# Fitting a helical minibinder to a sheet on an Anaerococcus protein

The surface this binder covers is a stretch of β-strands and adjoining loops, studded with tyrosines, acidic residues and small polar side chains. It belongs to a DNA-binding helix-turn-helix protein from Anaerococcus. The binder, 76 residues long, lays its first and third helices across it.

Target sequence: MLNENIKRLRKEKGFTQKDLAVKVGVSITFISQIENGISKPSDENLKKIADVLGVTVNELEKEKSLSPIEELLSLLIELTEKEIIKWDVTVYELDDISISTTINDVNYYLQFNPYRNAKSDSNYIYFNELQYNPENETEYNLLKKLYETIMMFHNIDGNIYKSISDLKSLLNEEEKE

Starting binder sequence: MTEEEAKEIVKQTRRRTREIVEEYGVANKPEFKREMEELIASLERIKAKATDPKVIKIHQNGLYFSRGQYNNIMAQ

The predicted pose of the binder on its target:
Amino acid sequence: MLNENIKRLRKEKGFTQKDLAVKVGVSITFISQIENGISKPSDENLKKIADVLGVTVNELEKEKSLSPIEELLSLLIELTEKEIIKWDVTVYELDDISISTTINDVNYYLQFNPYRNAKSDSNYIYFNELQYNPENETEYNLLKKLYETIMMFHNIDGNIYKSISDLKSLLNEEEKE
Amino acid sequence: MTEEEAKEIVKQTRRRTREIVEEYGVANKPEFKREMEELIASLERIKAKATDPKVIKIHQNGLYFSRGQYNNIMAQ
Repeated sequence: MLNENIKRLRKEKGFTQKDLAVKVGVSITFISQIENGISKPSDENLKKIADVLGVTVNELEKEKSLSPIEELLSLLIELTEKEIIKWDVTVYELDDISISTTINDVNYYLQFNPYRNAKSDSNYIYFNELQYNPENETEYNLLKKLYETIMMFHNIDGNIYKSISDLKSLLNEEEKE
Repeated sequence: MTEEEAKEIVKQTRRRTREIVEEYGVANKPEFKREMEELIASLERIKAKATDPKVIKIHQNGLYFSRGQYNNIMAQ
């Protein structure tokens, strides 16, 4: 809650943990401990953090509500973890897979592969005709978690796909010559 | 058309999509747009002739891939 709000707002400002620590006048370790929920800031430090982040203390302490897309992705993850839904995974090539499911006549299509070179691919999810691209690190991490959860139930180890992608890159570089 | 035949068509469409993105991409949007719209239209015509729900789904997933890459490049 508080720790998640501090981390989110810090990233929205484009600050590293070091940047925030310097601006607040505390150690980097203390910022890390606060953001991970290990330490609780004093009222004085909380006010300084709020001031640096351009918000009120009340805004920092406010319970974060999930956006509709965060809620959708979190539900898809939970339904997948509980094996309530099953995904169709079609392998076209070793690192080229199609991931989809249909739930109550809504088609979900996931284009996500953290190990493939992004030069020729982008990350998104479709639900019917709506394409959604992750707009921040939270949404990206939810897509990543969904992908990893689906792959676990299909016995696909992401490290194998990374190795395949790396080896293919070596072959393509030799062909350029 | 069989499911395997549909998968082969989508496999080739996915390859062609990646070739077009790599060759043109953001650096050459007019050629990218032309090549991608022709490719997408071709798959749309193939899907429109399909009657087997499993084949239709395979083609629709192919369209989700190619349209997604198209939209992302054109938005840049």

Every structure and every effect on binding described here comes from computation, not experiment. Each trial alters the incumbent, the best design so far, and is compared with it. Residues numbered above 76 always belong to the target, and the lower numbers used here belong to the binder.

## Helix 2 and a loop

Trial 1 changes Arg34 to Glu in helix 2 and Ala50 to Val in a loop. The predicted verdict is improved binding. Neither position holds a steady contact with the target, before or after. Elsewhere, the binder's Lys57 and Gln60 gain hydrogen bonds to the target's Thr102 and Asn107 respectively, and Lys57 replaces Tyr64 in leaning on Asn107. The effect may be an indirect reseating of helix 3. Both changes are carried forward.

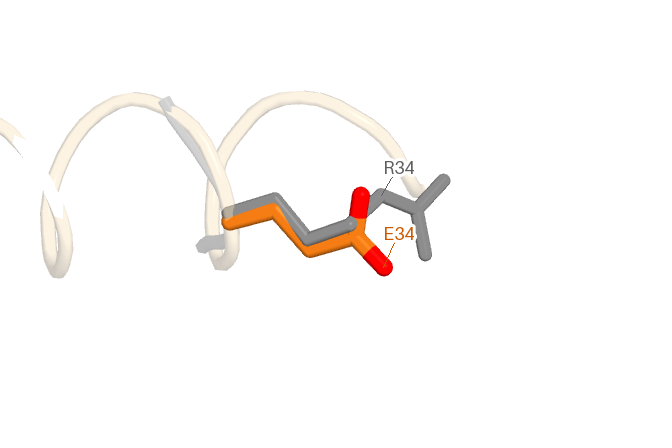
Arg34 to Glu, with no target residue near enough to draw; close-ups show old side chains in gray, new ones in orange and target residues in blue. In every panel, a dashed line is a polar contact in that particular model; the text follows the consensus of the predictions, so the two can differ.

## Along helices 1 and 3

Trial 2 changes Arg14 to Met and Arg18 to Tyr in helix 1. The complex is predicted to be far looser than with the incumbent. Arg14 rests on the target's Tyr92, forms a salt bridge with Asp96, and hydrogen-bonds to Tyr109 and the Ile97 backbone. Met keeps only nonpolar contact. Tyr18 likewise gives up Arg18's salt bridges with Asp96 and Asp121. The likely cost is an acidic patch left without its positive partners.

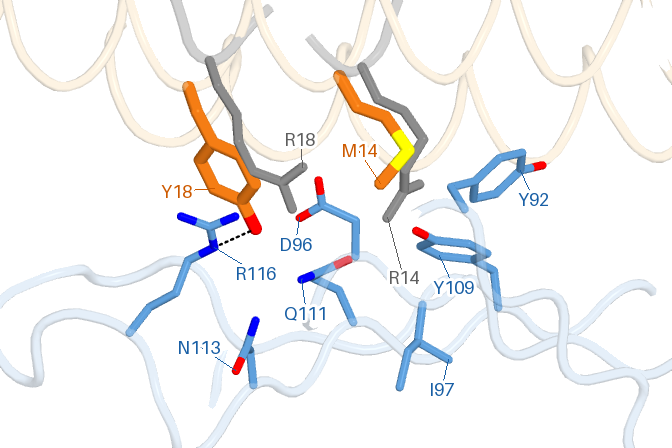
Arg14 to Met and Arg18 to Tyr, with target residues including Tyr92, Asp96, Tyr109 and Arg116.

Trial 3 changes Val10 to Arg, Arg14 to Lys, Tyr64 to His and Arg67 to Trp. Following these changes, predicted binding falls sharply. The variant cannot be placed reliably on the target, so its contacts are unknown. In the incumbent, Val10 and Arg14 touch Tyr92, while Tyr64 and Arg67 both engage Tyr126 and Glu129. Both helices are disturbed at once, and no single change can be blamed.

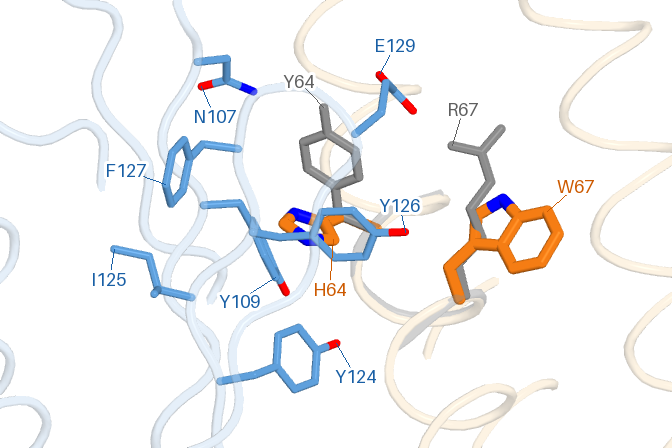
Tyr64 to His and Arg67 to Trp, laid onto the incumbent's pose near the target's Tyr109, Tyr126 and Glu129.

Trial 4 changes Val21 to His and Tyr64 to Asn. The computed verdict is much weaker binding. His21 touches Ser120 as Val did. Asn64 still meets Tyr109 and Tyr126, but loses Glu129 and the hydrogen bond from its own backbone to Tyr124. Lys57 and Gln60 also let go of Asn107. A short amide is plausibly a poor substitute for a ring that spans this tyrosine-rich patch.

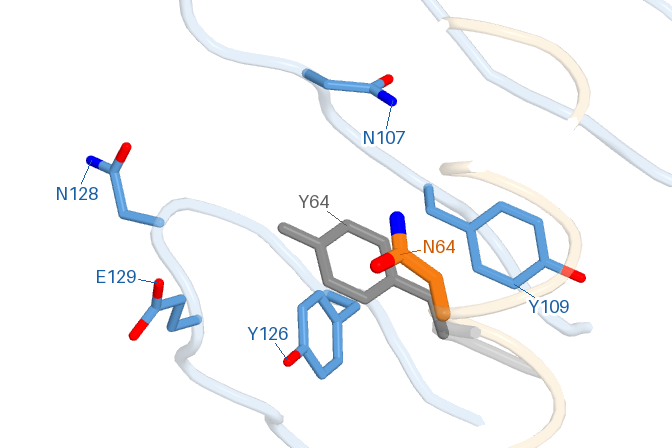
Tyr64 to Asn, with the target's Asn107, Tyr109, Tyr126 and Glu129.

Trial 5 changes Phe65 to Tyr and Gly68 to Trp in helix 3. The modelled complex is much looser than the incumbent's, and no dependable pose emerges. In the incumbent, Phe65 lies against Gln111, and the backbone of Gly68 hydrogen-bonds to Gln131. Glycine lets a helix approach a surface closely, so a bulky indole may simply not fit.

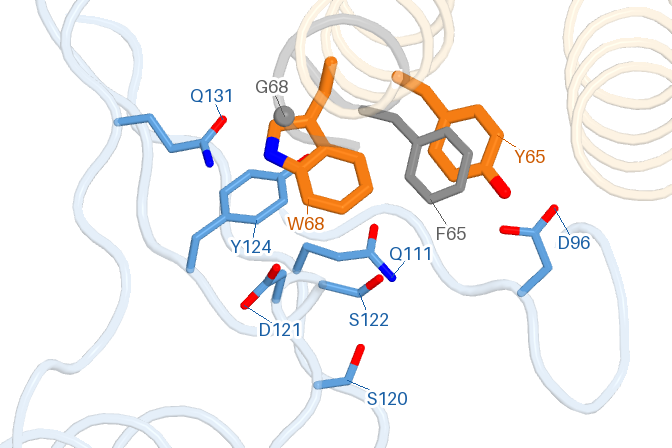
Gly68 to Trp and Phe65 to Tyr, with target residues including Gln111, Tyr124 and Gln131.

Trial 6 changes Lys7 to Tyr and Asn72 to Leu. With these in place, expected binding drops steeply. Tyr7 keeps the lysine's contacts with Thr90 and Tyr92. Leu72 sits against Ser122, Tyr124 and Asn133, but cannot make the hydrogen bonds Asn72 offers to Ser122, Gln131 and Asn133. Covering polar groups without pairing them may be costly, and helix 3 also loses contacts with Asn107.

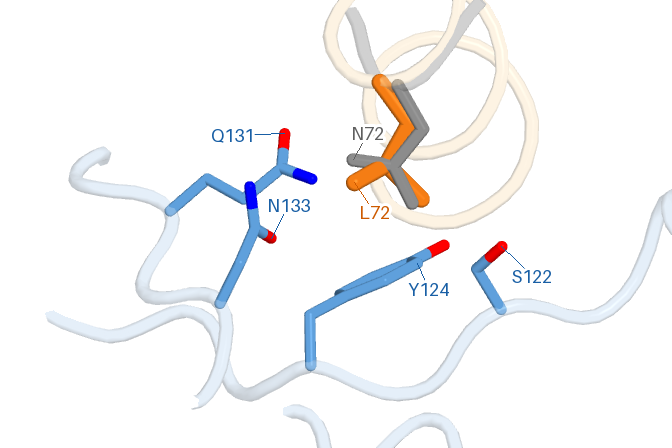
Asn72 to Leu, with the target's Ser122, Tyr124, Gln131 and Asn133.

Trial 7 changes Lys57 to Tyr and Arg67 to Lys. The verdict, as modelled, is greatly reduced binding. Lys67 preserves the salt bridge with Glu129 and the contact with Tyr126. Tyr57 trades a salt bridge with Asp88 and a hydrogen bond to Thr102 for hydrogen bonds to Asp88, Ser100 and Thr101. Asn61 loses its bond to Asn107, and Tyr64 eases off Glu129. These contacts do not clearly explain so large a fall, a reminder that a well-connected side chain need not make a better design.

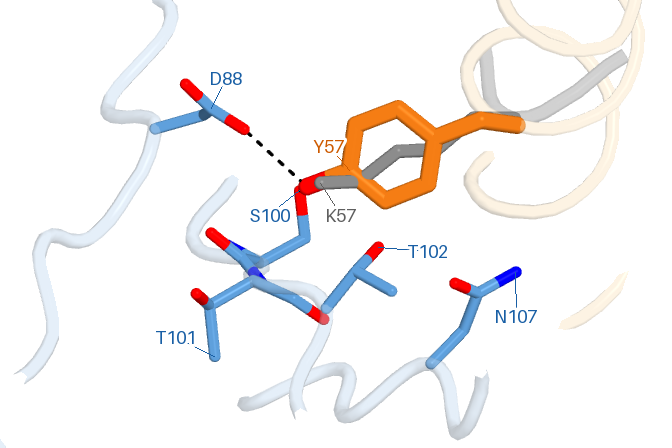
Lys57 to Tyr, with the target's Asp88, Ser100, Thr101, Thr102 and Asn107.

Trial 8 changes Arg18 to Glu and Tyr64 to Thr. The complex is expected to be far looser than with the incumbent, and its arrangement is uncertain. Glu18 would put a negative charge where arginine pairs with Asp96 and Asp121. Thr64 is small and β-branched, probably unable to cover Tyr109 and Tyr126 while reaching Glu129. Either change could be responsible.

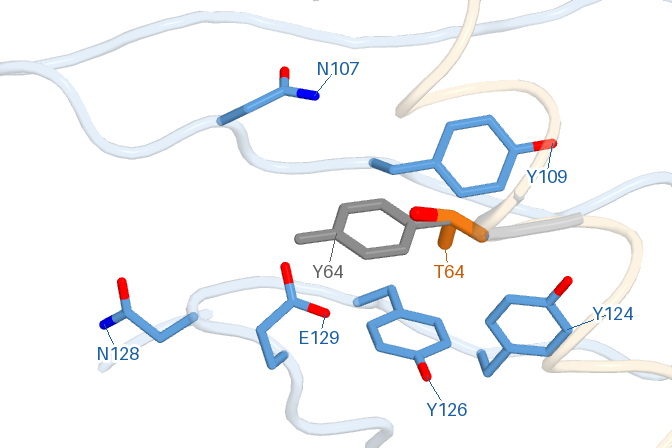
Tyr64 to Thr, laid onto the incumbent's pose near the target's Tyr109, Tyr124, Tyr126 and Glu129.

Trial 9 changes Arg18 to Ala and Tyr64 to Phe. After these changes, computed binding is greatly reduced, again without a trustworthy pose. Phe keeps the ring but lacks the hydroxyl that bonds to Glu129, and Ala removes the charge facing Asp96. The ring alone does not rescue this pair, though the hydroxyl's own worth remains unknown.

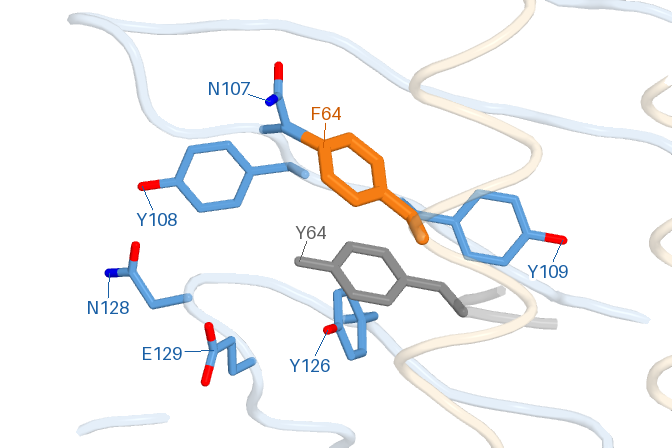
Tyr64 to Phe, with target residues including Tyr109, Tyr126 and Glu129.

Trial 10 changes Lys11 to Phe and Asn61 to Gly. The predicted verdict is a large loss of binding. Phe11 still lies on Tyr92 and Glu93, though nearby Arg15 loses its salt bridge with Glu93 and Arg14 its bond to Ile97. Asn61 hydrogen-bonds to Ser100 and Asn107 and rests on Tyr109, whereas Gly only grazes Tyr109. Glycine probably leaves a gap here, and may also make the helix less stable.

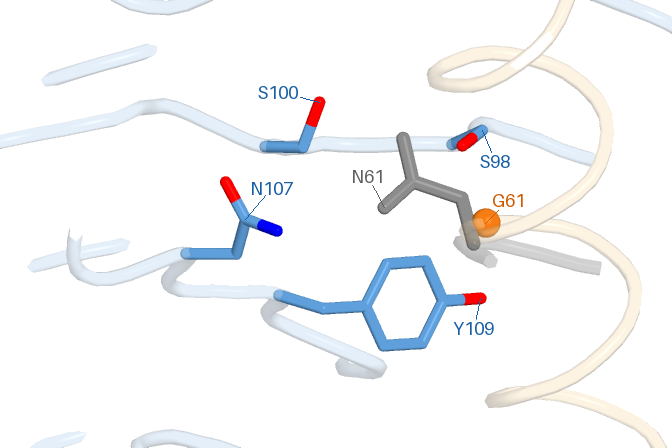
Asn61 to Gly, with the target's Ser98, Ser100, Asn107 and Tyr109.

## Around the Asp121 loop

Trial 11 changes Ile20 to Leu and Val21 to Tyr in helix 1. The complex is predicted to be tighter than with the incumbent. Position 20 has no lasting target contact in either form, and Tyr21 merely brushes Asp121 where Val rested on Ser120. The binder's Gln69 gains a hydrogen bond to Tyr124, while Arg18 loses its salt bridge with Asp121 and its contact with the like-charged Arg116. The contacts offer no clear cause for the gain. Both changes are kept.

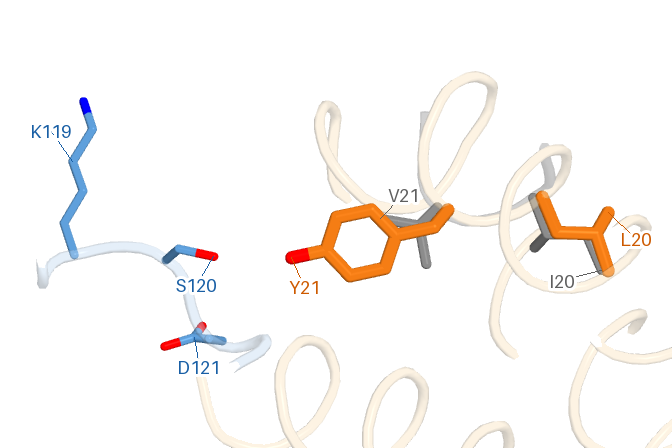
Val21 to Tyr and Ile20 to Leu, with the target's Lys119, Ser120 and Asp121.

Trial 12 changes Thr13 to Val, Tyr21 back to Val, Phe32 to Asp and Gln69 to Arg. Following these changes, predicted binding is enhanced. Positions 13 and 32 stay clear of the target, and position 21 still only skims Asp121. Arg69 exchanges the glutamine's bond to Tyr124 for a salt bridge with Asp121 and contact with Ser122, while Arg18 adds a salt bridge with Glu93. Better charge pairing is a reasonable explanation, though no change is tested alone. This variant becomes the incumbent.

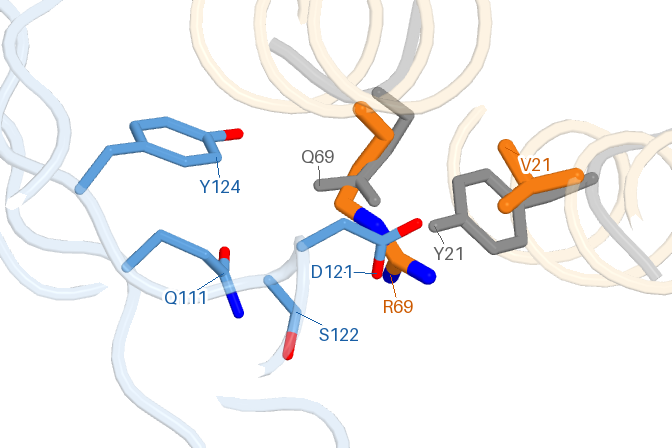
Gln69 to Arg and Tyr21 to Val, with the target's Gln111, Asp121, Ser122 and Tyr124.

## The Tyr92 strand and the Tyr124 region

Trial 13 changes Lys7 to Gln and Arg14 to Tyr. The computed verdict is much poorer binding, with no reliable placement on the target. In the incumbent, both side chains rest on Tyr92. A tyrosine at 14 might do the same, but it has no charge for Asp96 and is unlikely to reproduce arginine's bonds to Ile97 and Tyr109.

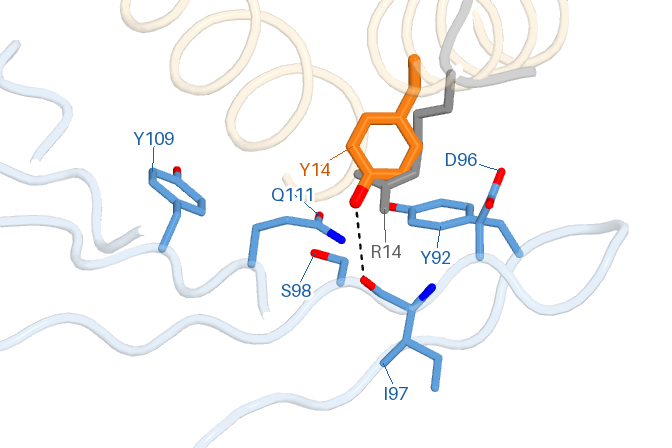
Arg14 to Tyr, with target residues including Tyr92, Asp96, Ile97 and Tyr109.

Trial 14 changes Lys11 to Thr and Gly68 to Ile. The modelled complex is far looser than the incumbent's, and its pose is unresolved. Thr offers less reach than the lysine lying across Tyr92 and Glu93. Ile, like Trp earlier, adds bulk where the binder's backbone approaches Gln131, so crowding is again a suspect.

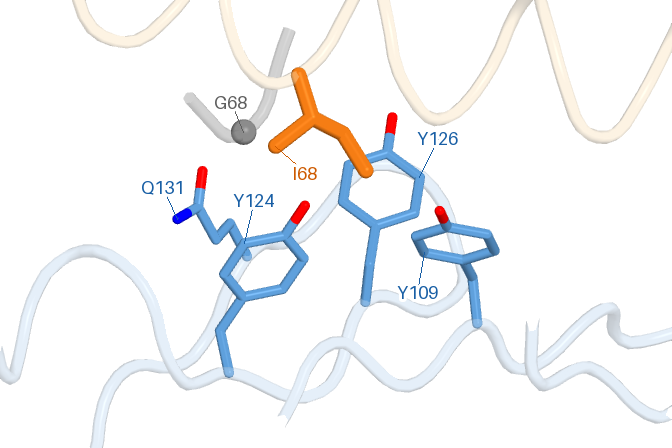
Gly68 to Ile, with the target's Tyr109, Tyr124, Tyr126 and Gln131.

Trial 15 changes Phe65 to Tyr and Asn72 to His. Following these changes, predicted binding is essentially unaltered. Tyr65 loses contact with Tyr109 but keeps Gln111 and its backbone bond to Tyr124. His72 gives up Gln131 and Asn133, keeps a hydrogen bond to the Asp121 backbone and adds one to that of Lys119. The binder's Glu22 also gains a salt bridge with Arg116, so gains may offset losses. The incumbent stays. Tolerance of Tyr65 here points to Trp68 as the likelier problem in trial 5, although the surrounding design differs.

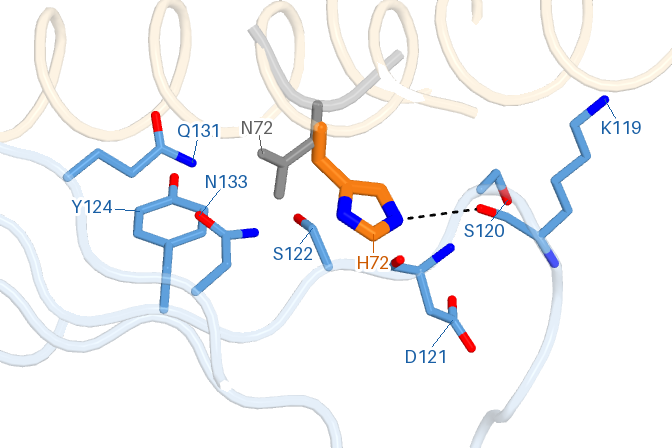
Asn72 to His, with target residues including Lys119, Asp121, Ser122, Gln131 and Asn133.

Trial 16 changes Lys11 to Arg, Ile58 to Tyr, Phe65 to Trp and Arg69 to Lys. The expected verdict is sharply reduced binding. Lys69 retains the Asp121 salt bridge, but Trp65 loses Gln111 and the backbone bond to Tyr124. Tyr58 settles onto Tyr92, which Ile hardly reaches, while Lys7, Val10 and the new Arg11 all lose hold of it. The larger ring may be displacing helix 1, since Arg14 also loses its bond to Ile97.

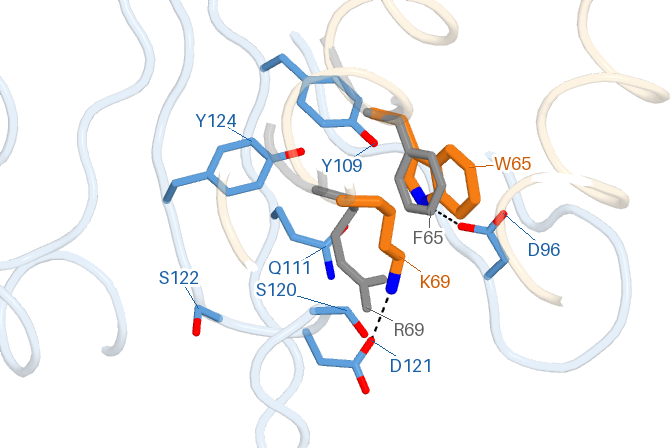
Phe65 to Trp and Arg69 to Lys, with target residues including Tyr109, Gln111, Asp121 and Tyr124.

Trial 17 changes Lys11 to Gly and Gly68 to Ser. The complex is predicted to be much looser than with the incumbent. Gly11 leaves Glu93 and scarcely meets Tyr92, while Lys7 loses Tyr92 and Arg14 its bond to Ile97. Ser68 touches Tyr124 and hydrogen-bonds to Gln131 in place of the glycine's backbone bond. Helix 1 appears to lose its footing, but even serine may take up too much room at 68.

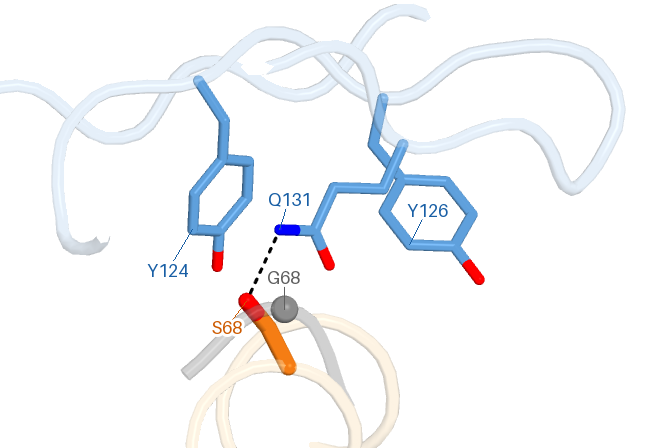
Gly68 to Ser, with the target's Tyr124, Tyr126 and Gln131.

Trial 18 changes Arg14 to Lys, Lys57 to Ala, Ile58 to Thr and Tyr64 to Ala. With these changes, computed binding falls steeply, and no credible pose remains. Lys14 keeps the charge but lacks arginine's broad hydrogen-bonding group. The alanines remove side chains that reach Thr102 and Asn107 from position 57, and Tyr109, Tyr126 and Glu129 from 64. Ile58 has little contact to lose. The damage may well be shared.

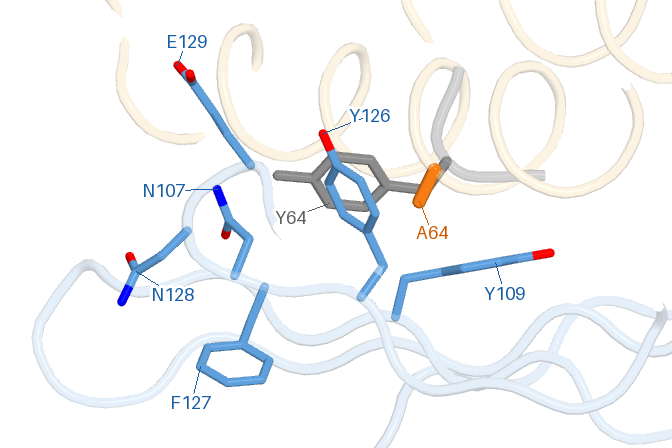
Tyr64 to Ala, with target residues including Tyr109, Tyr126 and Glu129.

## The whole interface

The best design is the one from trial 12, with a confidently modelled interface and predicted binding far better than the start's. It carries Thr13 to Val, Ile20 to Leu, Phe32 to Asp, Arg34 to Glu, Ala50 to Val and Gln69 to Arg. Of these, only Arg69 steadily contacts the target.

Final binder sequence: MTEEEAKEIVKQVRRRTRELVEEYGVANKPEDKEEMEELIASLERIKAKVTDPKVIKIHQNGLYFSRGRYNNIMAQ

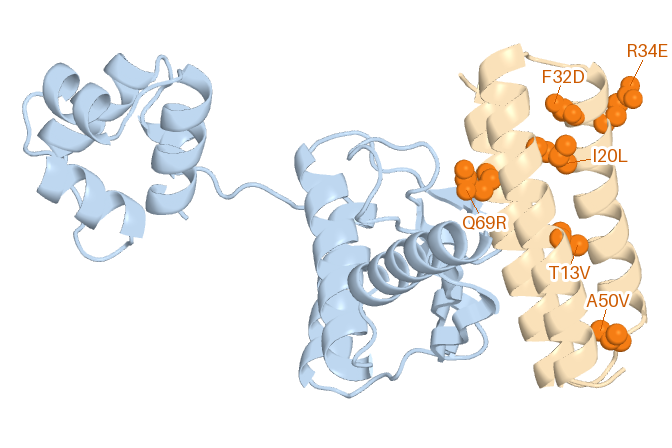
The final complex, with the target in pale blue, the binder in pale orange and side chains that differ from the start as orange spheres.

Because changes always come in groups, the preferences at single positions are inferences. On helix 1, the predictions favor Lys7, Val10 and Lys11 laying their aliphatic parts over the target's Tyr92, with arginines at 14, 15 and 18 facing Glu93 and Asp96. Arg14 seems especially well suited, combining charge, packing and hydrogen bonds.

On helix 3, they favor Lys57, Gln60 and Asn61 as polar partners for Ser100, Thr102 and Asn107, and Tyr64 spanning Tyr109, Tyr126 and Glu129. They also favor Phe or Tyr at 65, glycine at 68, arginines at 67 and 69 for Glu129 and Asp121, and a hydrogen-bonding residue such as Asn or His at 72.

The predictions argue against removing positive charge opposite the acidic residues, shrinking Tyr64, adding bulk at 68, or trading polar partners for greasy ones. They favor preserving this core while varying its rim and the positions away from the target.